# Mutating a minibinder against a Companilactobacillus halodurans protein

The starting design is a 64-residue minibinder that lays its strands across a largely helical face of its target, an endonuclease/exonuclease/phosphatase family protein from Companilactobacillus halodurans. All structures and outcomes here are computed predictions, not laboratory measurements.

Starting design: EEFFEVPSYAPNPNPPFTHKYPLEMADGTEVTYRITFESAELRTAPDGTKYYVVRGRETEIGRT

Target, possibly one domain of the protein: MSFGRLSKNLEELGYITFSNLTKTRENGVLIGVKSEDIEIKQVFNLCPSTDDMQPNFFGVQLKKDNESINIIGTRIRVDTKQYKTDAETNHDFKDRARQSVNLLHQLDLNKIEGKIIIVGDFNNGFYRENDKLSDYKNARRYFNYKMLKNMMNEKGFTAYTPKYGYSLENNLKYDHAFAKGLKVKQPRYDWTFTTPSSKKSTYEGKTVGYPDHAQLLLDIDF

Target residues are always marked as such; all others are the binder's. In the middle of the interface, Phe17, His19, Tyr21 and Leu23 follow the target helix running through Phe93, Ala97, Val101 and His105. Glu2 and Glu58 form salt bridges with that helix, while Tyr9 reaches a target loop.

Each variant is made from the best design so far, the baseline, and compared with it.

## Tyr9 to Phe and Thr49 to Val

What's the binding verdict on Tyr9 to Phe with Thr49 to Val?

Result: Favorable, with stronger predicted binding. Tyr9 rests on target Pro48 and Thr50, whereas Phe9 lies along target Asn45 through Pro48 and forms a backbone hydrogen bond with target Leu46. Pro7 and Ala10 also gain contacts. Losing the hydroxyl may let the ring settle closer, though Val49, with no stable contact, could help indirectly. Both mutations enter the baseline.

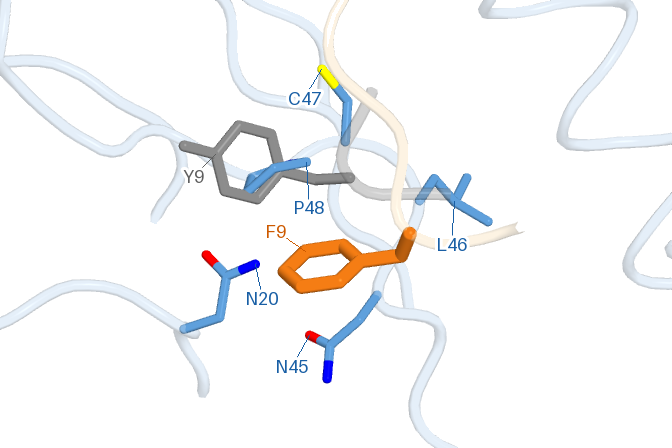
Tyr9 (gray, overlaid on the new pose) to Phe (orange), with target Asn45, Leu46, Cys47 and Pro48 in blue. Each close-up shows one of several predicted models, with close polar atoms joined by dashes; the text follows the consensus of the predictions, so the two can differ.

## Leu23 to Gly and Glu30 to Asp

Does Leu23 to Gly with Glu30 to Asp help or harm binding?

Result: It harms predicted binding severely. No reliable bound arrangement emerges. Glycine removes the side chain nestled against target Phe93, Lys94, Asn144 and Met147, and the shorter aspartate may miss the salt bridge to target Lys146. Either loss could be responsible.

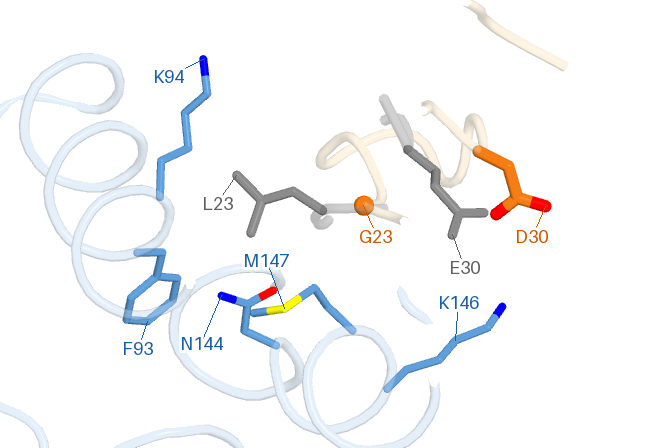
Leu23 to Gly and Glu30 to Asp, with target Phe93, Lys94 and Lys146.

## Tyr21 to Phe and Phe37 to Met

Could Tyr21 to Phe with Phe37 to Met cost the binder some grip?

Result: No, the predicted grip stays about the same. Phe21 keeps target Ala97 and Met151 and adds target Val101 and Met147. Met37 meets the same partners as Phe37, while Phe9 loses its backbone hydrogen bond. These hydrophobic replacements seem tolerated, but neither is carried forward.

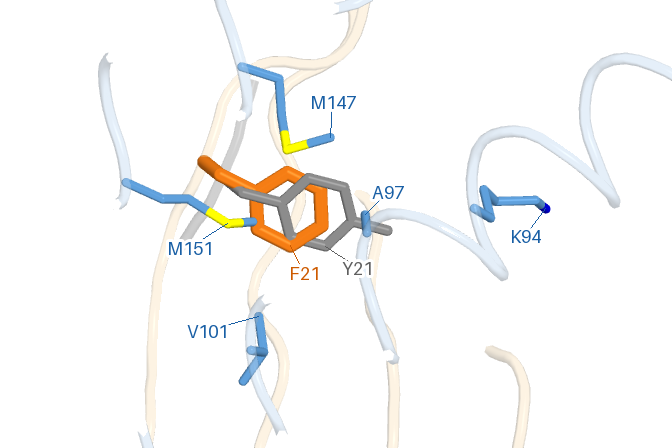
Tyr21 to Phe, with target Ala97, Val101, Met147 and Met151.

## Leu23 to Ala

Would Leu23 to Ala make the binder better?

Result: Probably not; it looks far worse. The binder can no longer be placed with confidence. This single mutation isolates Leu23, suggesting that a methyl group cannot fill the space leucine occupies between target Phe93, Lys94, Asn144 and Met147.

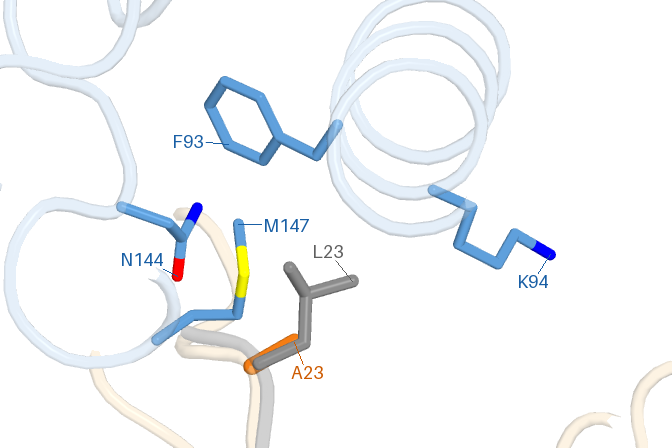
Leu23 to Ala, overlaid on the earlier pose, with target Phe93, Lys94, Asn144 and Met147.

## Phe17 to Leu

What's the binding verdict on Phe17 to Leu?

Result: Favorable, with tighter binding expected. On the second strand, Phe17 touches target Val101 and His105, and leucine keeps only the latter. His19 now packs against and hydrogen bonds to target His105, so the smaller side chain may give its neighbor room. Although Pro7 and Phe9 lose backbone hydrogen bonds, Leu17 joins the baseline.

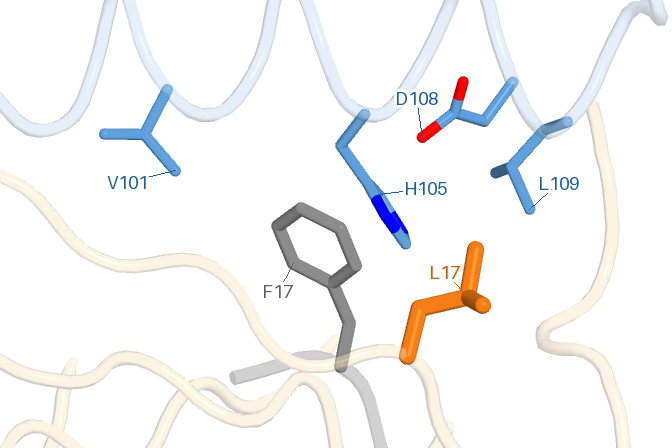
Phe17 to Leu, with target Val101, His105, Asp108 and Leu109.

## Glu2 to Gln and Glu24 to Arg

Does Glu2 to Gln with Glu24 to Arg help or harm binding?

Result: It harms predicted binding. The salt bridges from Glu2 to target Lys94 and Arg98 become hydrogen bonds. Position 24 trades packing against target Phe143 for a backbone hydrogen bond to target Asn144. Both mutations make the binder less negative, which may suit this basic patch poorly.

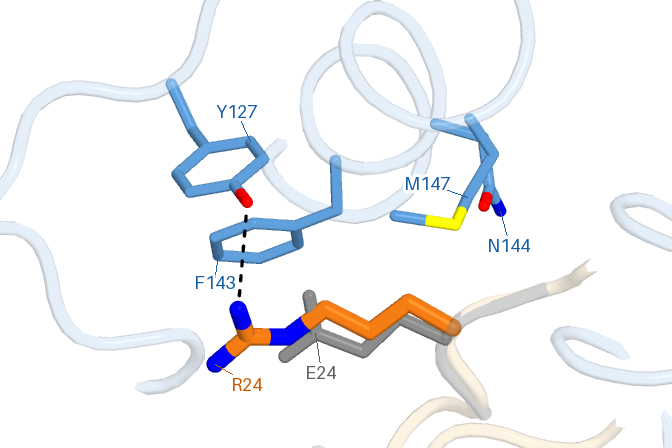
Glu24 to Arg, with target Tyr127, Phe143, Asn144 and Met147.

## His19 to Asn and Phe37 to Tyr

Could His19 to Asn with Phe37 to Tyr cost the binder some grip?

Result: Yes, the modelled grip loosens sharply. Asn19 gives up the packing and hydrogen bond with target His105 and only grazes target Val101, which position 37 also loses. More polar side chains may cover this hydrophobic spot badly, though their effects cannot be separated.

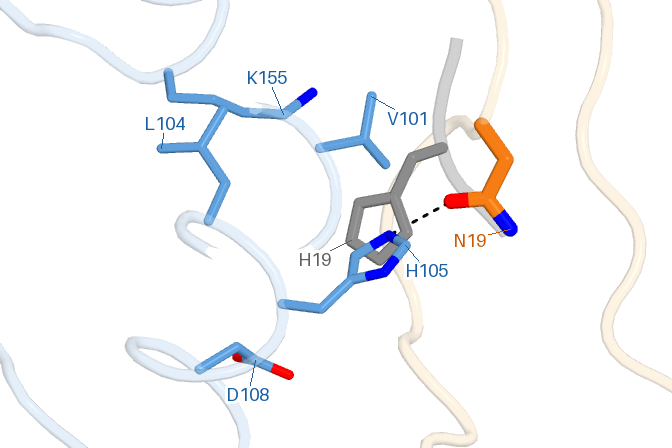
His19 to Asn, with target Val101, Leu104 and His105.

## Leu23 to Ala alongside Leu17

Would Leu23 to Ala make the binder better now that Leu17 is present?

Result: Probably not; the prediction is far worse. Leu23 sits against target Phe93 and Lys94 in this baseline, while alanine holds no lasting contact. Hydrophobic bulk still appears necessary here.

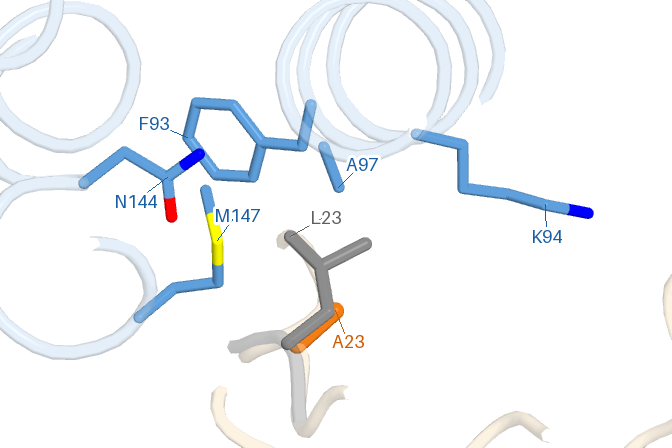
Leu23 to Ala, with target Phe93, Lys94 and Ala97.

## His19 to Ser and Asp27 to Glu

What's the binding verdict on His19 to Ser with Asp27 to Glu?

Result: Unfavorable, with much weaker predicted binding. No dependable pose is found. Serine is probably too short to span target Val101 and His105 as histidine does. Asp27 lies in a loop without a regular target partner, making position 19 the likelier cause.

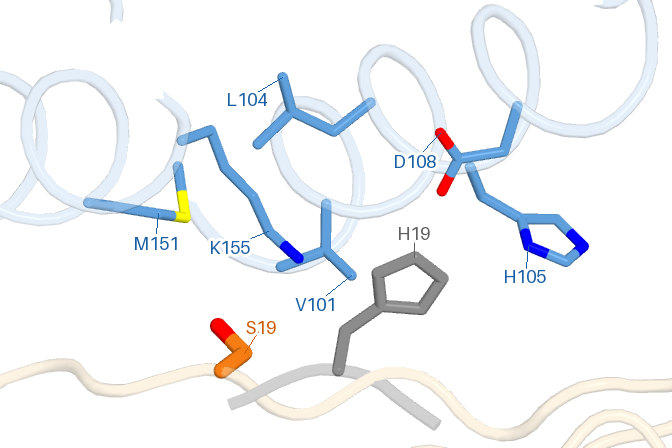
His19 to Ser, overlaid on the earlier pose, with target Val101 and His105.

## Pro7 to Ile and His19 to Phe

Does Pro7 to Ile with His19 to Phe help or harm binding?

Result: It greatly harms computed binding. Phe19 retains target Val101 and His105 and adds target Leu104 and Lys155, but its ring cannot supply histidine's hydrogen bond. Ile7 keeps target Pro48 and loses target Gln54. Extra packing seems a poor substitute for the polar bond, although Ile7 may share the blame.

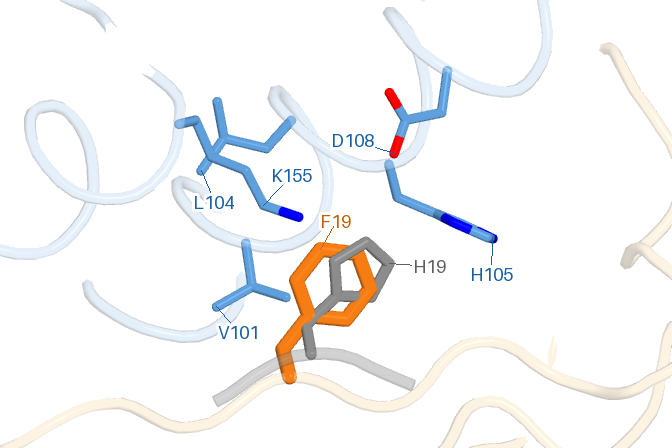
His19 to Phe, with target Val101, Leu104, His105 and Lys155.

## Val6 to Pro and Tyr51 to Phe

Could Val6 to Pro with Tyr51 to Phe cost the binder some grip?

Result: Yes, the predicted grip loosens greatly. The binder shifts: position 6 leaves target Asn102, and position 51 moves from target Pro48 and Thr50 to target Asn45, Cys47 and Met53. Phe4 and Pro7 lose contacts as others form elsewhere. Proline lacks a backbone NH and may distort the first strand, but neither mutation is tested alone.

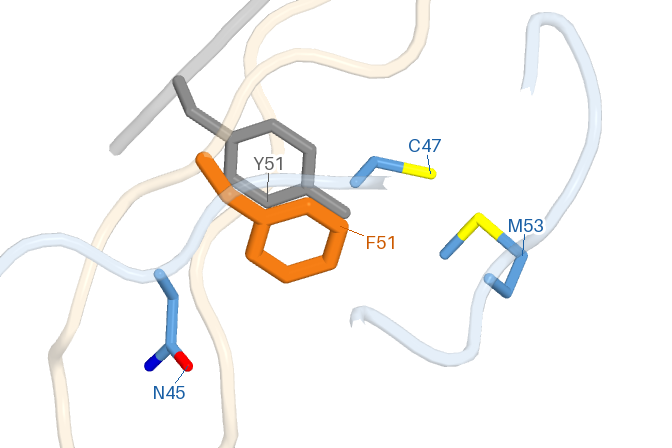
Tyr51 to Phe, the old binder overlaid on the new pose, with target Asn45, Cys47 and Met53.

## Pro22 to Thr and Val54 to Ile

Would Pro22 to Thr with Val54 to Ile make the binder better?

Result: Probably, yes; predicted binding improves. Thr22 only brushes target Met147, which proline packs against, and Ile54 makes faint new contact with target His105, Gln106 and Leu109. These contacts hardly explain the gain. Threonine may suit the strand better, and Glu30 regains its salt bridge with target Lys146. Both mutations enter the baseline.

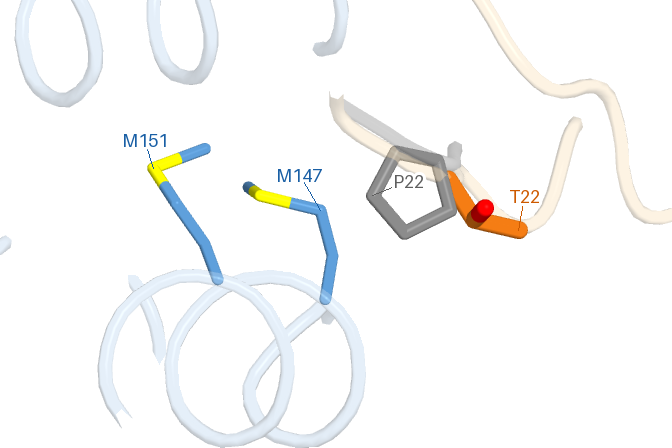
Pro22 to Thr, with target Met147 and Met151.

## Glu2 to Leu and His19 to Leu

What's the binding verdict on Glu2 to Leu with His19 to Leu?

Result: Unfavorable, with far weaker binding expected. Leu2 merely skims target Lys94 and Arg98, without salt bridges. Leu19 leaves target Val101 and His105 for target Met151 and Lys155. Each leucine removes a polar interaction, and both losses may count.

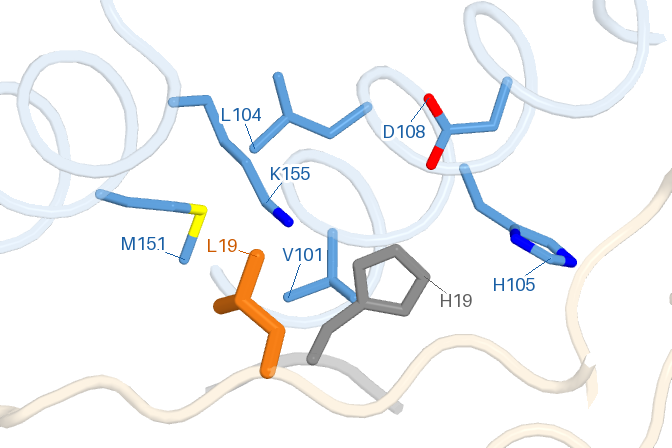
His19 to Leu, with target Val101, His105, Met151 and Lys155.

## Pro7 to Ile and Ala26 to Pro

Does Pro7 to Ile with Ala26 to Pro help or harm binding?

Result: It harms modelled binding. Ile7 adds target Thr50 and Gln54 to its contact with target Pro48. In the loop, however, Pro26 loses alanine's packing against target Asp86 and Thr89 and its backbone hydrogen bond to target Asn90. Proline's constrained backbone may cost more than any gain at position 7.

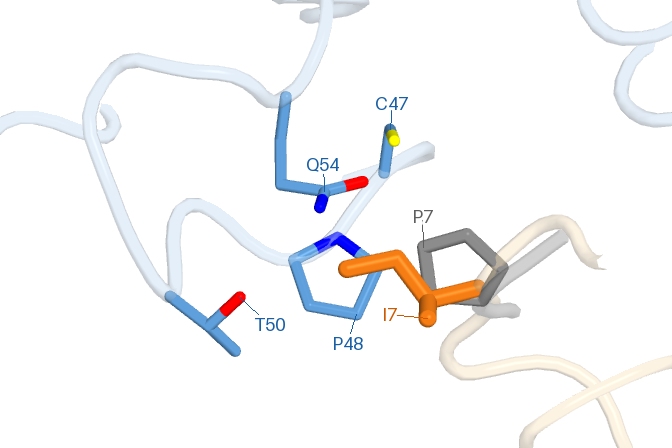
Pro7 to Ile, with target Pro48, Thr50 and Gln54.

## Ile35 to Arg

Could Ile35 to Arg cost the binder some grip?

Result: Yes, the predicted grip loosens drastically. The binder's placement becomes uncertain. Ile35, on the third strand, rests against target Val101. Arginine would bring a long, charged side chain to that nonpolar spot and may also repel target Arg98.

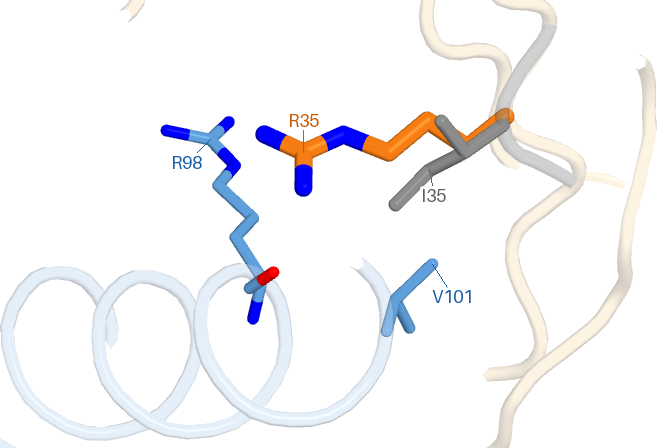
Ile35 to Arg, overlaid on the earlier pose, with target Arg98 and Val101.

## Arg55 to Lys and Glu58 to Phe

Would Arg55 to Lys with Glu58 to Phe make the binder better?

Result: Probably not; it looks much worse. Phe58 leans on target Lys94 but forfeits glutamate's salt bridges to target Lys94 and Arg98. Glu2 also loses its bridge to target Arg98, and Asn12 and His19 their hydrogen bonds to target His105. Position 55 has no persistent contact either way, so the lost negative charge is the likelier cause.

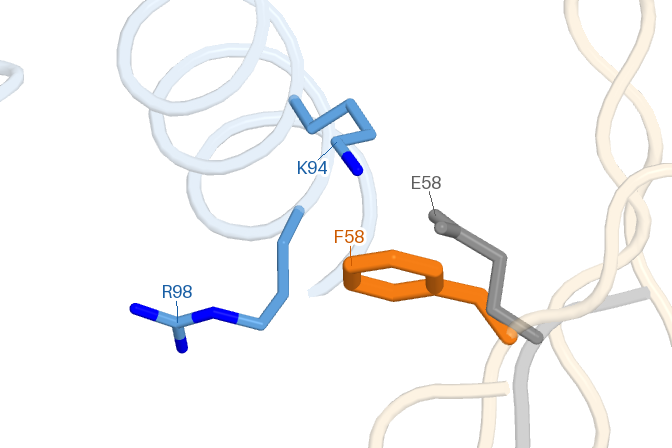
Glu58 to Phe, with target Lys94 and Arg98.

## Ser8 to Trp

What's the binding verdict on Ser8 to Trp?

Result: Unfavorable, with much weaker computed binding. Serine's hydrogen bond to target Gln106 gives way to packing across target Asn102, His105, Gln106 and Leu109. Meanwhile Ala10 loses target Leu109, and Asn12 and His19 lose their hydrogen bonds to target His105. The large ring appears to displace its neighbors' interactions.

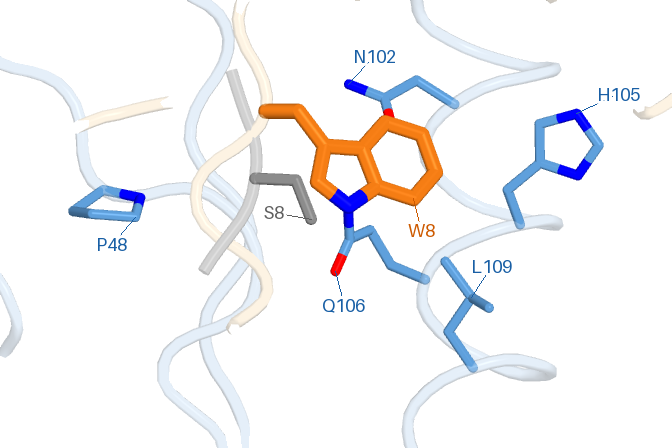
Ser8 to Trp, with target Asn102, His105, Gln106 and Leu109.

## The final design

The best design carries Tyr9 to Phe, Phe17 to Leu, Pro22 to Thr, Thr49 to Val and Val54 to Ile. It is predicted to bind far better than the start, with a confidently modelled interface.

Final design: EEFFEVPSFAPNPNPPLTHKYTLEMADGTEVTYRITFESAELRTAPDGVKYYVIRGRETEIGRT

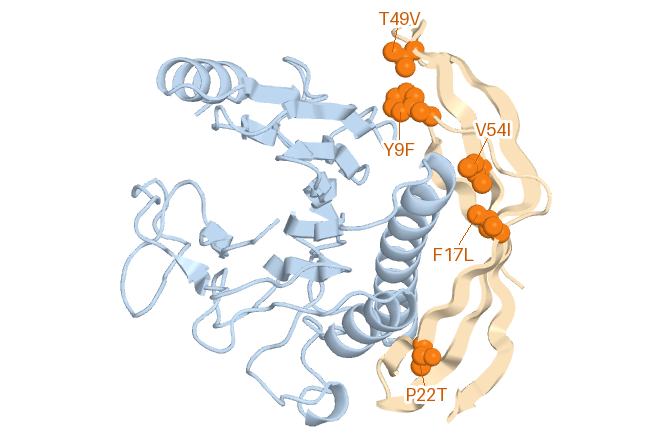
The final complex, with the target pale blue, the binder pale orange and side chains that differ from the start as orange spheres.

## What this target wants from a binder

The predictions favor hydrophobic cover along the target helix: leucine at position 23 against target Phe93 and Lys94, and Tyr21, Ile35 and Phe37 around target Val101. Phe21 and Met37 are tolerated together. Near target His105, they favor leucine over phenylalanine at position 17, and a histidine at 19 that both packs and hydrogen bonds. Every replacement of His19 fares far worse, though each comes with another mutation.

Around this core, they favor Glu2 and Glu58 facing target Lys94 and Arg98, a small polar Ser8 beside target Gln106, and Ala26 with its backbone bond to target Asn90. Phe9 with Val49, and Thr22 with Ile54, are supported only as pairs.

The predictions argue against shrinking Leu23, putting arginine at 35 or crowding position 8. Paired mutations also caution against neutralizing Glu2 or Glu58 and placing proline at 6 or 26. Added packing appears a poor trade when it costs salt bridges or the hydrogen bonds to target His105.